# Shaping a minibinder against an AsnC-family regulator

The binder covered a surface formed by an acidic helix and the loop after it, where aspartates lay beside an exposed tryptophan and valine. The target was an AsnC-family transcriptional regulator from the Terrabacteria group, or possibly one domain of it. All structures and binding outcomes here came from a structure prediction model, and none was measured.

Target sequence: MFDSVDQQILRILREQGRASHARIAKAVGLSAPAVGERIRKLEQAGVITGYRAVLSPEALGLGICAFVSIAPQPRNPGANLVETLSTLPEIEELHAVAGPYGYIAKVRVTTPEALDAFLDRLWVLDGVERTETTMVLRTSVERPMYLPFNDEAPSA

Starting binder, 67 residues: SAQADIDRVAELARRGGEADRREAVDLLLKLRRESSLYFREGMRRAKEEAKSPDVRRSITEEAREAM

Computed backbone of the complex, before any changes:
């Protein structure tokens, strides 16, 4: 379980992935080496899985976002399709989901024409039976996962 | 017509010969030039009707390479 110091470290890093150990140390009341040790432990435990820049799709010309539901063929439903789909750079997320399709992909492309071409490329894959596409008109919220910590103890 | 071409793709996939598979891919590409919806229906029929998994993979791979 995470103690209150680990929780605070994770809160800081969630918002400021480039925060230095020294800056974190001041915020949590530890030495920089002590913060460094805690961070290494969180990384080794797989709690912190990496650090990445958060990029703007718009600035990179990826103005089209869509969710594509994918129904695999009944005889070929499994690992080969997922492996193949995982190689497609347009797919940002791929999820196995409940319901009639079984998979949903979050896709980013440059234009509606690129989306249509990408969909045709899906349809030539052996394991794909059917797709259904929902284009995103606007993304109102997109943020890091919430941290499920109790920030405040209830009044007893 | 597009429907006739789609029906022909399905027939060729059921037959499954080497020449049949090539003709099916040619028709799929013709359908694609007309409409992505026709192409996708042709692909669906080819996958559904293919004589064997090998025929299905051959058609899908040839179509993929041609694209």
């Amino acid at each position: 379980m995470f103690d209150s110091v680990d929780q605070q470290i994770l809160r800081i890093l969630r918002e400021q992935g480039r925060a230095s150990h020294a800056r974190i140390a001041k915020a949590v009341g530890l030495s920089a080496p002590a913060v460094g040790e805690r961070i290494r432990k969180l990384e080794q435990a797989g709690v912190i899985t990496g650090y990445r820049a958060v990029l703007s799709p718009e600035a990179l010309g990826l103005g089209i976002c869509a969710f594509v539901s994918i129904a695999p063929q009944p005889r070929n439903p499994g690992a080969n399709l997922v492996e193949t789909l995982s190689t497609l750079p347009e797919i940002e997320e791929l999820h196995a989901v409940a319901g009639p399709y079984g998979y949903i992909a979050k896709v980013r492309v440059t234009t509606p024409e690129a989306l249509d071409a990408f969909l045709d490329r899906l349809w030539v894959l052996d394991g794909v039976e059917r797709t259904e596409t929902t284009m995103v008109l606007r993304t109102s919220v997109e943020r890091p996962m919430y941290l499920p910590f109790n920030d405040e103890a209830p009044s007893a | 017509s597009a429907q006739a071409d789609i029906d022909r793709v399905a027939e060729l996939a059921r037959r499954g010969g080497e020449a049949d598979r090539r003709e099916a891919v040619d028709l799929l590409l013709k359908l694609r030039r007309e409409s992505s919806l026709y192409f996708r229906e042709g692909m669906r029929r080819a996958k559904e009707e293919a004589k064997s998994p090998d025929v299905r993979r051959s058609i899908t791979e040839e179509a993929r390479e041609a694209m």

Binder Arg32, Ser36 and Arg40 made polar contacts with the patch formed by target Asp116 and Asp120. Binder Phe39, Met43, Arg64 and Met67 gathered around target Val124. Further along, binder Lys47 hydrogen-bonded to the target backbone, and binder Arg56 paired with target Asp126.

Each design was made from the baseline, meaning the best design so far, and compared with it. All replacements were in the binder.

## 1. Ala63Ile

Ala63, in helix 4, only grazed target Val124. With isoleucine there, the design ranked about level, and the baseline stayed. The larger side chain did pack against the valine, but this extra nonpolar contact apparently added little.

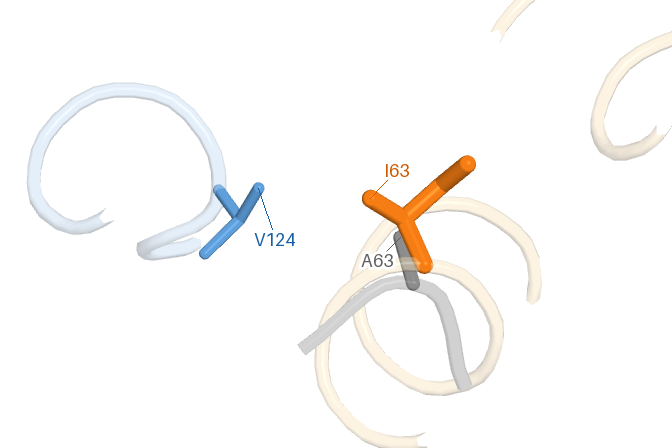
Ala63Ile, with the old side chain in gray, the new one in orange and target Val124 in blue. The close-ups each come from a single predicted structure, whose polar contacts are dashed; the text counts only contacts that most of the models share.

## 2. Met43Phe

Met43, in helix 3, lay against target Trp123 and Val124. Predicted affinity fell with phenylalanine. The binder could not be placed reliably, perhaps because a rigid ring fitted poorly where flexible methionine had followed the surface.

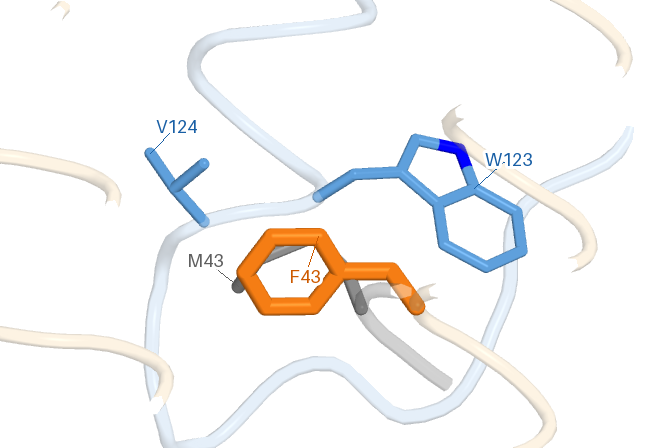
Met43Phe beside target Trp123 and Val124.

## 3. Arg64Val + Met67Phe

Arg64 rested on target Val124, and the terminal Met67 touched target Asp120 and Val124. The design ranked far lower. No dependable binding mode emerged. Valine may have been too short or phenylalanine too bulky, but their effects could not be separated.

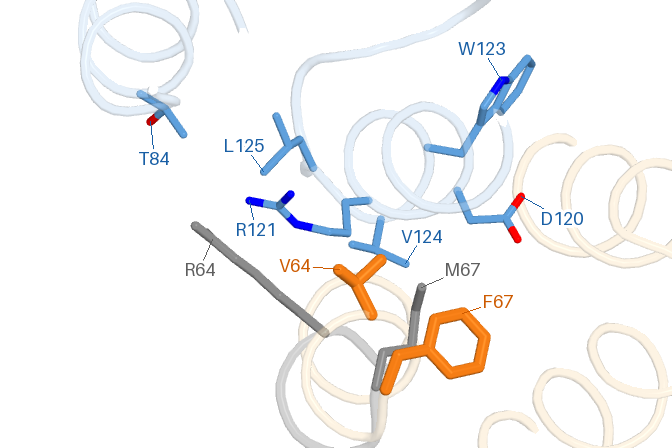
Arg64Val + Met67Phe laid onto the baseline pose, near target Asp120, Arg121, Val124 and Leu125.

## 4. Met67Ile

Here only Met67, the neighbor of target Asp120 and Val124, was replaced. Predicted affinity rose sharply, and this design became the baseline. Ile67 kept those contacts and also packed against target Arg121, while binder Arg44 came close to the like-charged target Arg130. A compact, branched side chain probably fitted the helix surface better and had less freedom to lose than methionine.

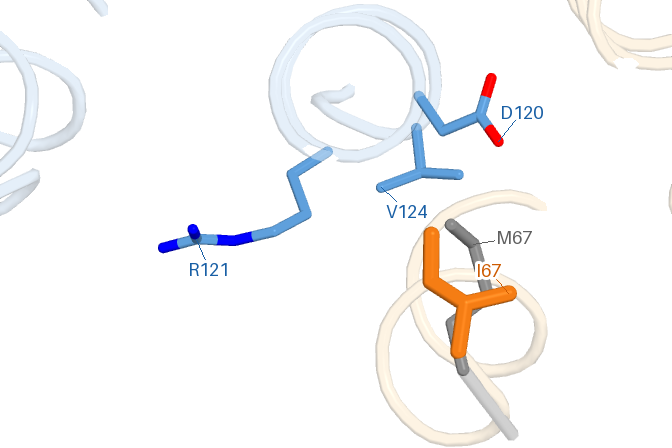
Met67Ile with target Asp120, Arg121 and Val124.

## 5. Arg64Lys + Glu65Arg

In the new baseline, Arg64 lay across target Val124 and Leu125, while Glu65 had no lasting target contact. The predicted effect was strongly negative, and the binder's position became uncertain. Lysine kept the charge at position 64, so the cause may have been the loss of arginine's flat guanidinium group, the charge reversal next door, or both.

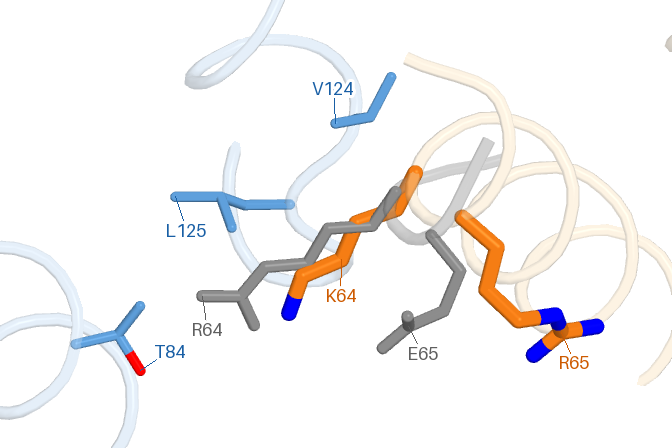
Arg64Lys + Glu65Arg with target Thr84, Val124 and Leu125.

## 6. Ile67Leu

Ile67, which touched target Asp120, Arg121 and Val124, was exchanged for its isomer. The design ranked lower. Leu67 no longer reached target Arg121, and binder Arg44 lost its packing on target Trp123. Since the isomers are equal in size, the position of the branch probably mattered.

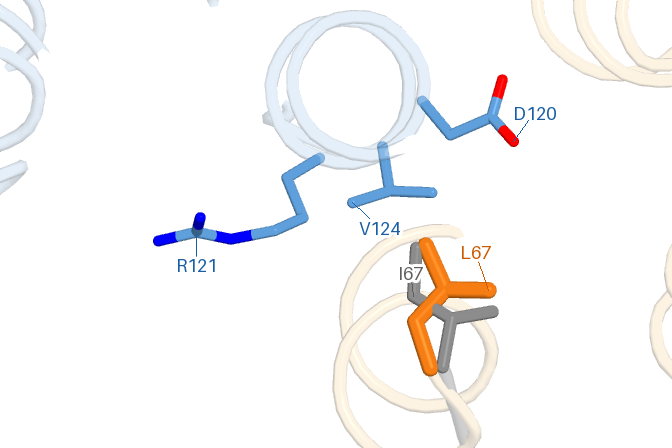
Ile67Leu beside target Asp120, Arg121 and Val124.

## 7. Arg44Glu + Arg64Tyr

Arg44 leaned on target Trp123 near target Arg130, and Arg64 covered target Val124 and Leu125. Predicted affinity fell steeply, with no trustworthy complex to inspect. Glutamate could in principle have attracted the target arginine, but removing two positive charges and adding a negative one may have suited this largely acidic site badly.

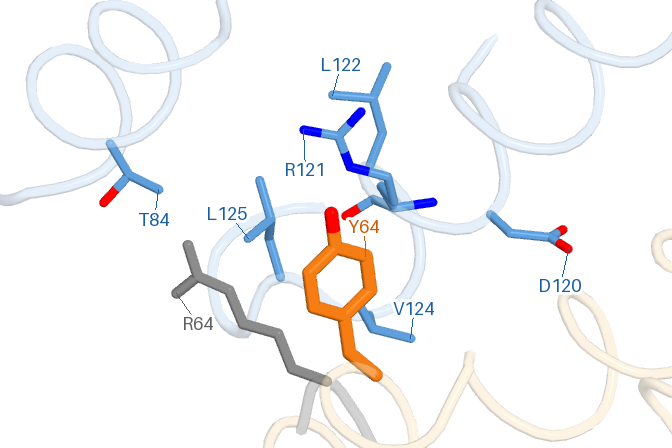
Arg64Tyr laid onto the baseline pose, near target Thr84, Arg121, Val124 and Leu125.

## 8. Arg56Tyr

Arg56, in helix 4, formed a salt bridge with target Asp126. This single replacement ranked far lower and left the binding geometry unresolved. Neutral tyrosine could not supply an ion pair, which suggested that the bridge was an important anchor on the target loop.

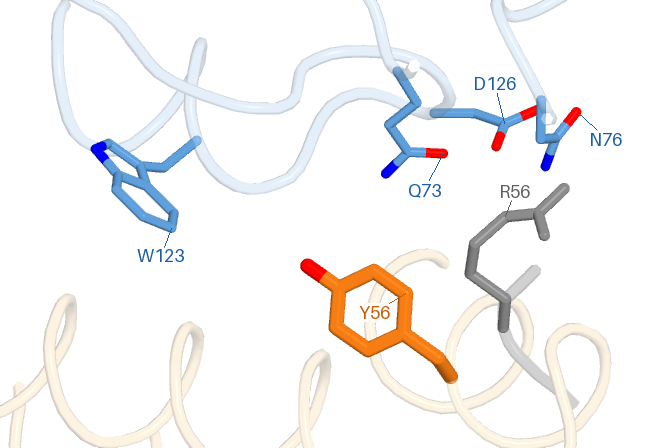
Arg56Tyr with target Gln73, Asn76, Trp123 and Asp126.

## 9. Ser36Met + Lys47Arg + Glu48Leu + Ile67Tyr

Ser36 hydrogen-bonded to target Asp116 and Asp120. Lys47 touched target Gln73 and bonded to the backbone of target Trp123, Leu125 and Val128. Glu48 had no steady partner, and Ile67 sat on the target helix. Together the replacements had a large negative predicted effect, and no reliable pose was found. Lost hydrogen bonds or crowding by tyrosine were plausible causes, though neither was isolated.

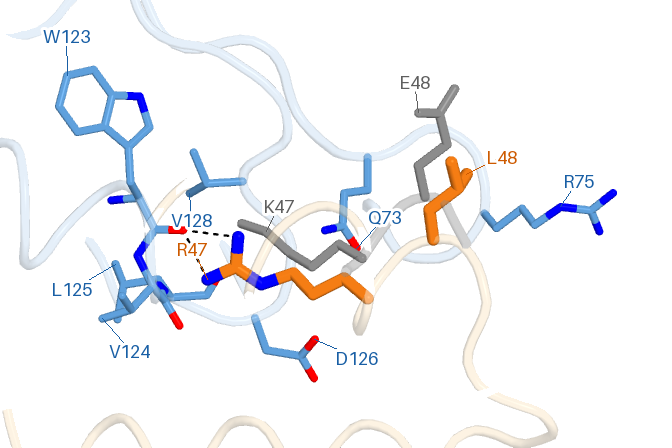
Lys47Arg + Glu48Leu near target Gln73, Trp123, Leu125 and Val128.

## 10. Pro53Asp + Ile67Met

Pro53 made no persistent target contact, whereas Ile67 met target Asp120, Arg121 and Val124. The pair ranked far lower. Asp53 found no partner, and Met67 lacked the contact with target Arg121. The drop came even though binder Arg57 gained a salt bridge to target Asp126 and binder Arg44 moved away from target Arg130. Undoing design 4 probably explained much of it, although the aspartate may have contributed.

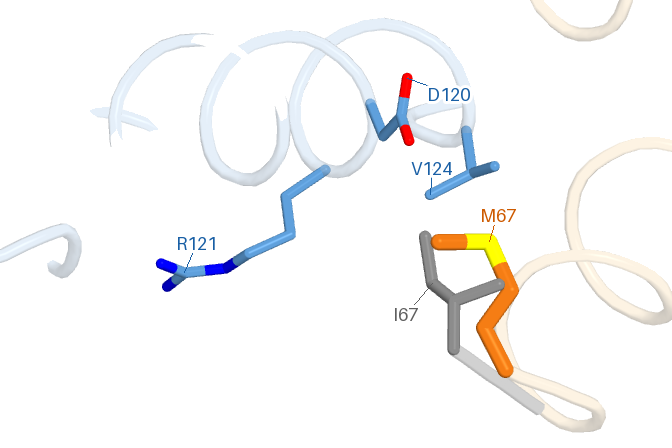
Ile67Met with target Asp120, Arg121 and Val124.

## 11. Arg40Tyr + Arg56Ala

Arg40 formed salt bridges with target Asp116 and Asp120, bonded to the backbone of the former, and packed against target Leu119 and Trp123. Arg56 paired with target Asp126. Predicted affinity fell far below the baseline, and the binder had no well-defined placement. Losing ion pairs at both ends of the site was the likely reason.

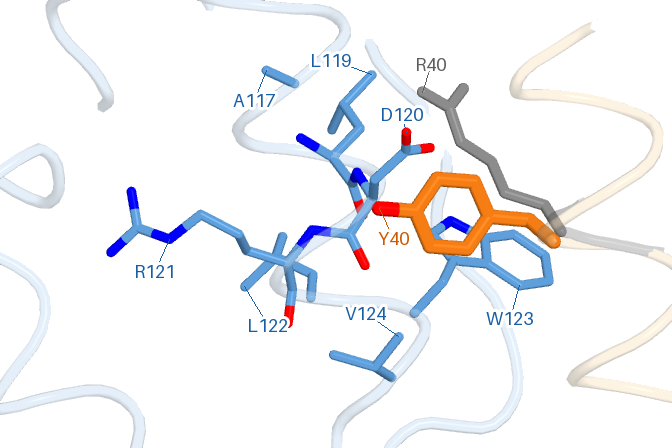
Arg40Tyr laid onto the baseline pose, near target Leu119, Asp120 and Trp123.

## 12. Arg40Met + Arg44Asn

Both arginines touched target Trp123, and Arg40 also engaged target Asp116 and Asp120. The design ranked much lower, without a credible docked structure. Methionine could mimic arginine's nonpolar stem but not its charged tip, and asparagine may have been too short to reach the tryptophan.

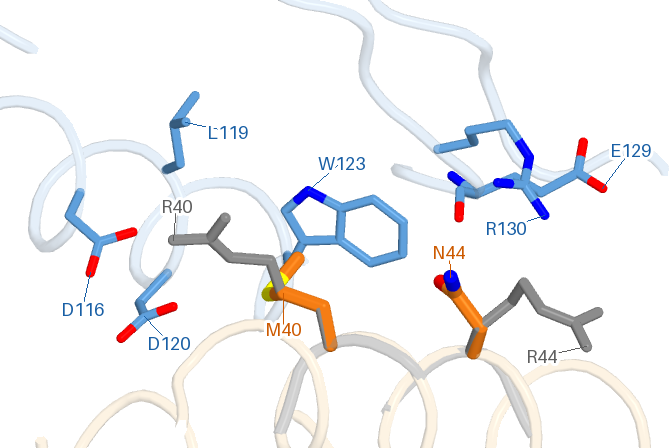
Arg40Met + Arg44Asn laid onto the baseline pose, with target Asp116, Asp120, Trp123 and Arg130.

## 13. Arg40Gln + Glu48Leu + Arg56Met + Thr60Ala

Arg40 and Arg56 held their target aspartates, Thr60 rested against target Asp126, and Glu48 had no stable contact. The predicted effect was heavily negative, and new contacts could not be assigned. As in design 11, both arginines had become neutral, so missing salt bridges were a reasonable but unproven explanation.

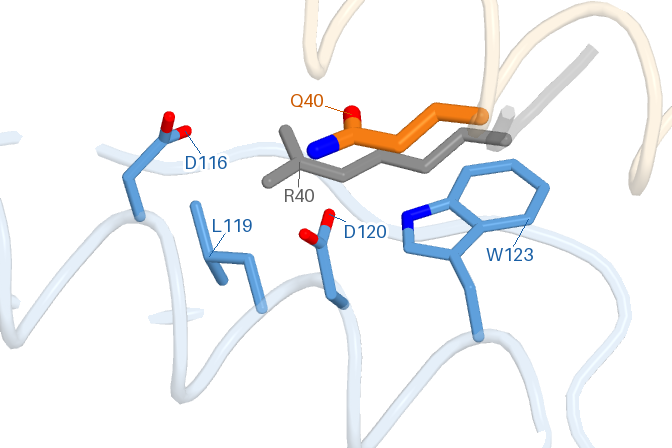
Arg40Gln with target Asp116, Leu119, Asp120 and Trp123.

## 14. Arg44Tyr

Arg44 lay on target Trp123, close to the positive charge of target Arg130. Predicted affinity was essentially unchanged, and the replacement was not kept. Tyr44 packed instead against target Glu129 and Arg130, while binder Lys47 lost touch with target Gln73. Relief from repulsion and new packing may have roughly balanced the lost contacts.

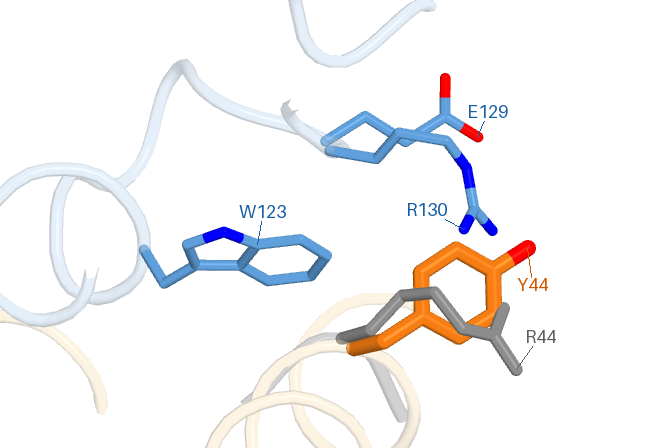
Arg44Tyr beside target Trp123, Glu129 and Arg130.

## 15. Lys47Arg + Glu48Arg + Ser52Asp + Ile67Ala

Lys47 bonded to the target backbone and Ile67 packed on the target helix, while Glu48 and Ser52 had no regular partners. The design ranked far lower, and its pose was unreliable. Alanine presumably gave up packing, and arginine may have fitted the backbone oxygens less well than lysine's compact tip. As in design 9, however, Lys47Arg was not tested alone.

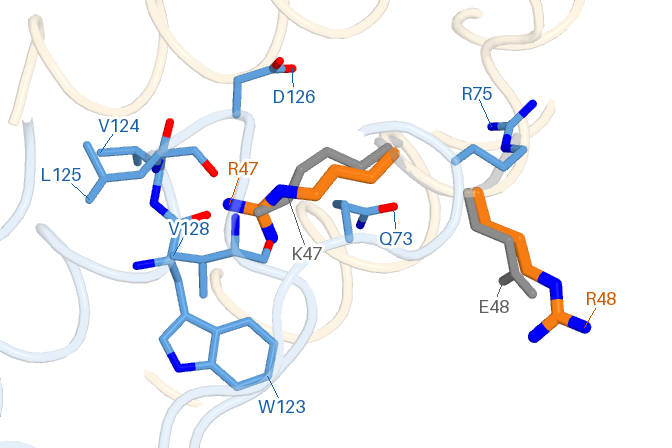
Lys47Arg + Glu48Arg laid onto the baseline pose, near target Gln73, Trp123, Leu125 and Val128.

## 16. Arg15Glu + Pro53Ile

Neither Arg15, in helix 1, nor Pro53, in helix 4, touched the target consistently. The design ranked higher and became the baseline. Glu15 made no steady contact, but Ile53 packed against target Arg75 and Pro77. Binder Arg56 now touched target Gln73 and bonded to the backbone of target Arg75, and binder Met43 regained packing on target Trp123. Extending the interface onto this second loop probably helped, although a contribution from Glu15 could not be excluded.

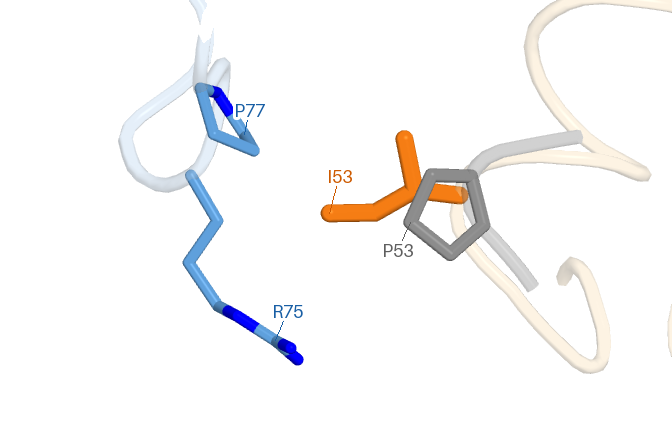
Pro53Ile with target Arg75 and Pro77.

## 17. Glu34Ala + Arg44Tyr + Glu48Gln + Glu62Arg

Of these residues, only Arg44 had a steady contact, with target Trp123. Predicted affinity rose, and all four replacements were kept. Tyr44 lay against target Glu129 and Arg130, Gln48 brushed target Gln73 and Glu129, and Ala34 and Arg62 had no lasting partners. Arg44Tyr alone had been neutral on the earlier baseline, so the gain probably depended on other changes. Removing three glutamates may have made the binder a better electrostatic match for the acidic site.

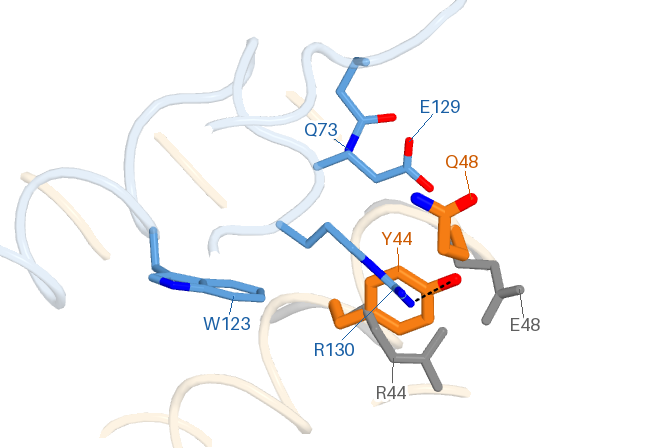
Arg44Tyr + Glu48Gln with target Gln73, Trp123, Glu129 and Arg130.

## What the predictions favored

Design 17 was the best overall, ranking far higher than the start, with a confidently predicted interface. It carried Arg15Glu + Glu34Ala + Arg44Tyr + Glu48Gln + Pro53Ile + Glu62Arg + Met67Ile.

Final sequence: SAQADIDRVAELAREGGEADRREAVDLLLKLRRASSLYFREGMYRAKQEAKSIDVRRSITERAREAI

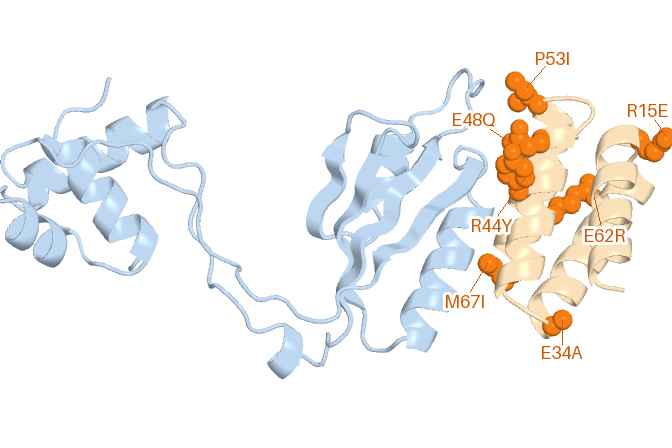
The final complex, with the target in pale blue, the binder in pale orange and side chains that differ from the start as orange spheres.

The predictions favored positive side chains facing the target's aspartates: binder Arg32 at target Asp120, Arg40 at target Asp116 and Asp120, and Arg56 and Arg57 at target Asp126. Of these, only Arg56 was tested alone. Binder Ser36 and Lys47 supplied hydrogen bonds, the lysine to the target backbone.

Around target Trp123 and Val124, shape seemed to matter more than bulk. Alongside binder Phe39 and Arg64, methionine was preferred to phenylalanine at position 43, and isoleucine to leucine or methionine at 67. At the edges, nonpolar Ile53 reached target Arg75 and Pro77, while position 44 accepted arginine or tyrosine.

The predictions argued against tyrosine at 56, phenylalanine at 43 and giving up Ile67. Every design that replaced Arg40, Lys47 or Arg64 also ranked far lower, always in combination with other changes, so these residues appeared safest left in place.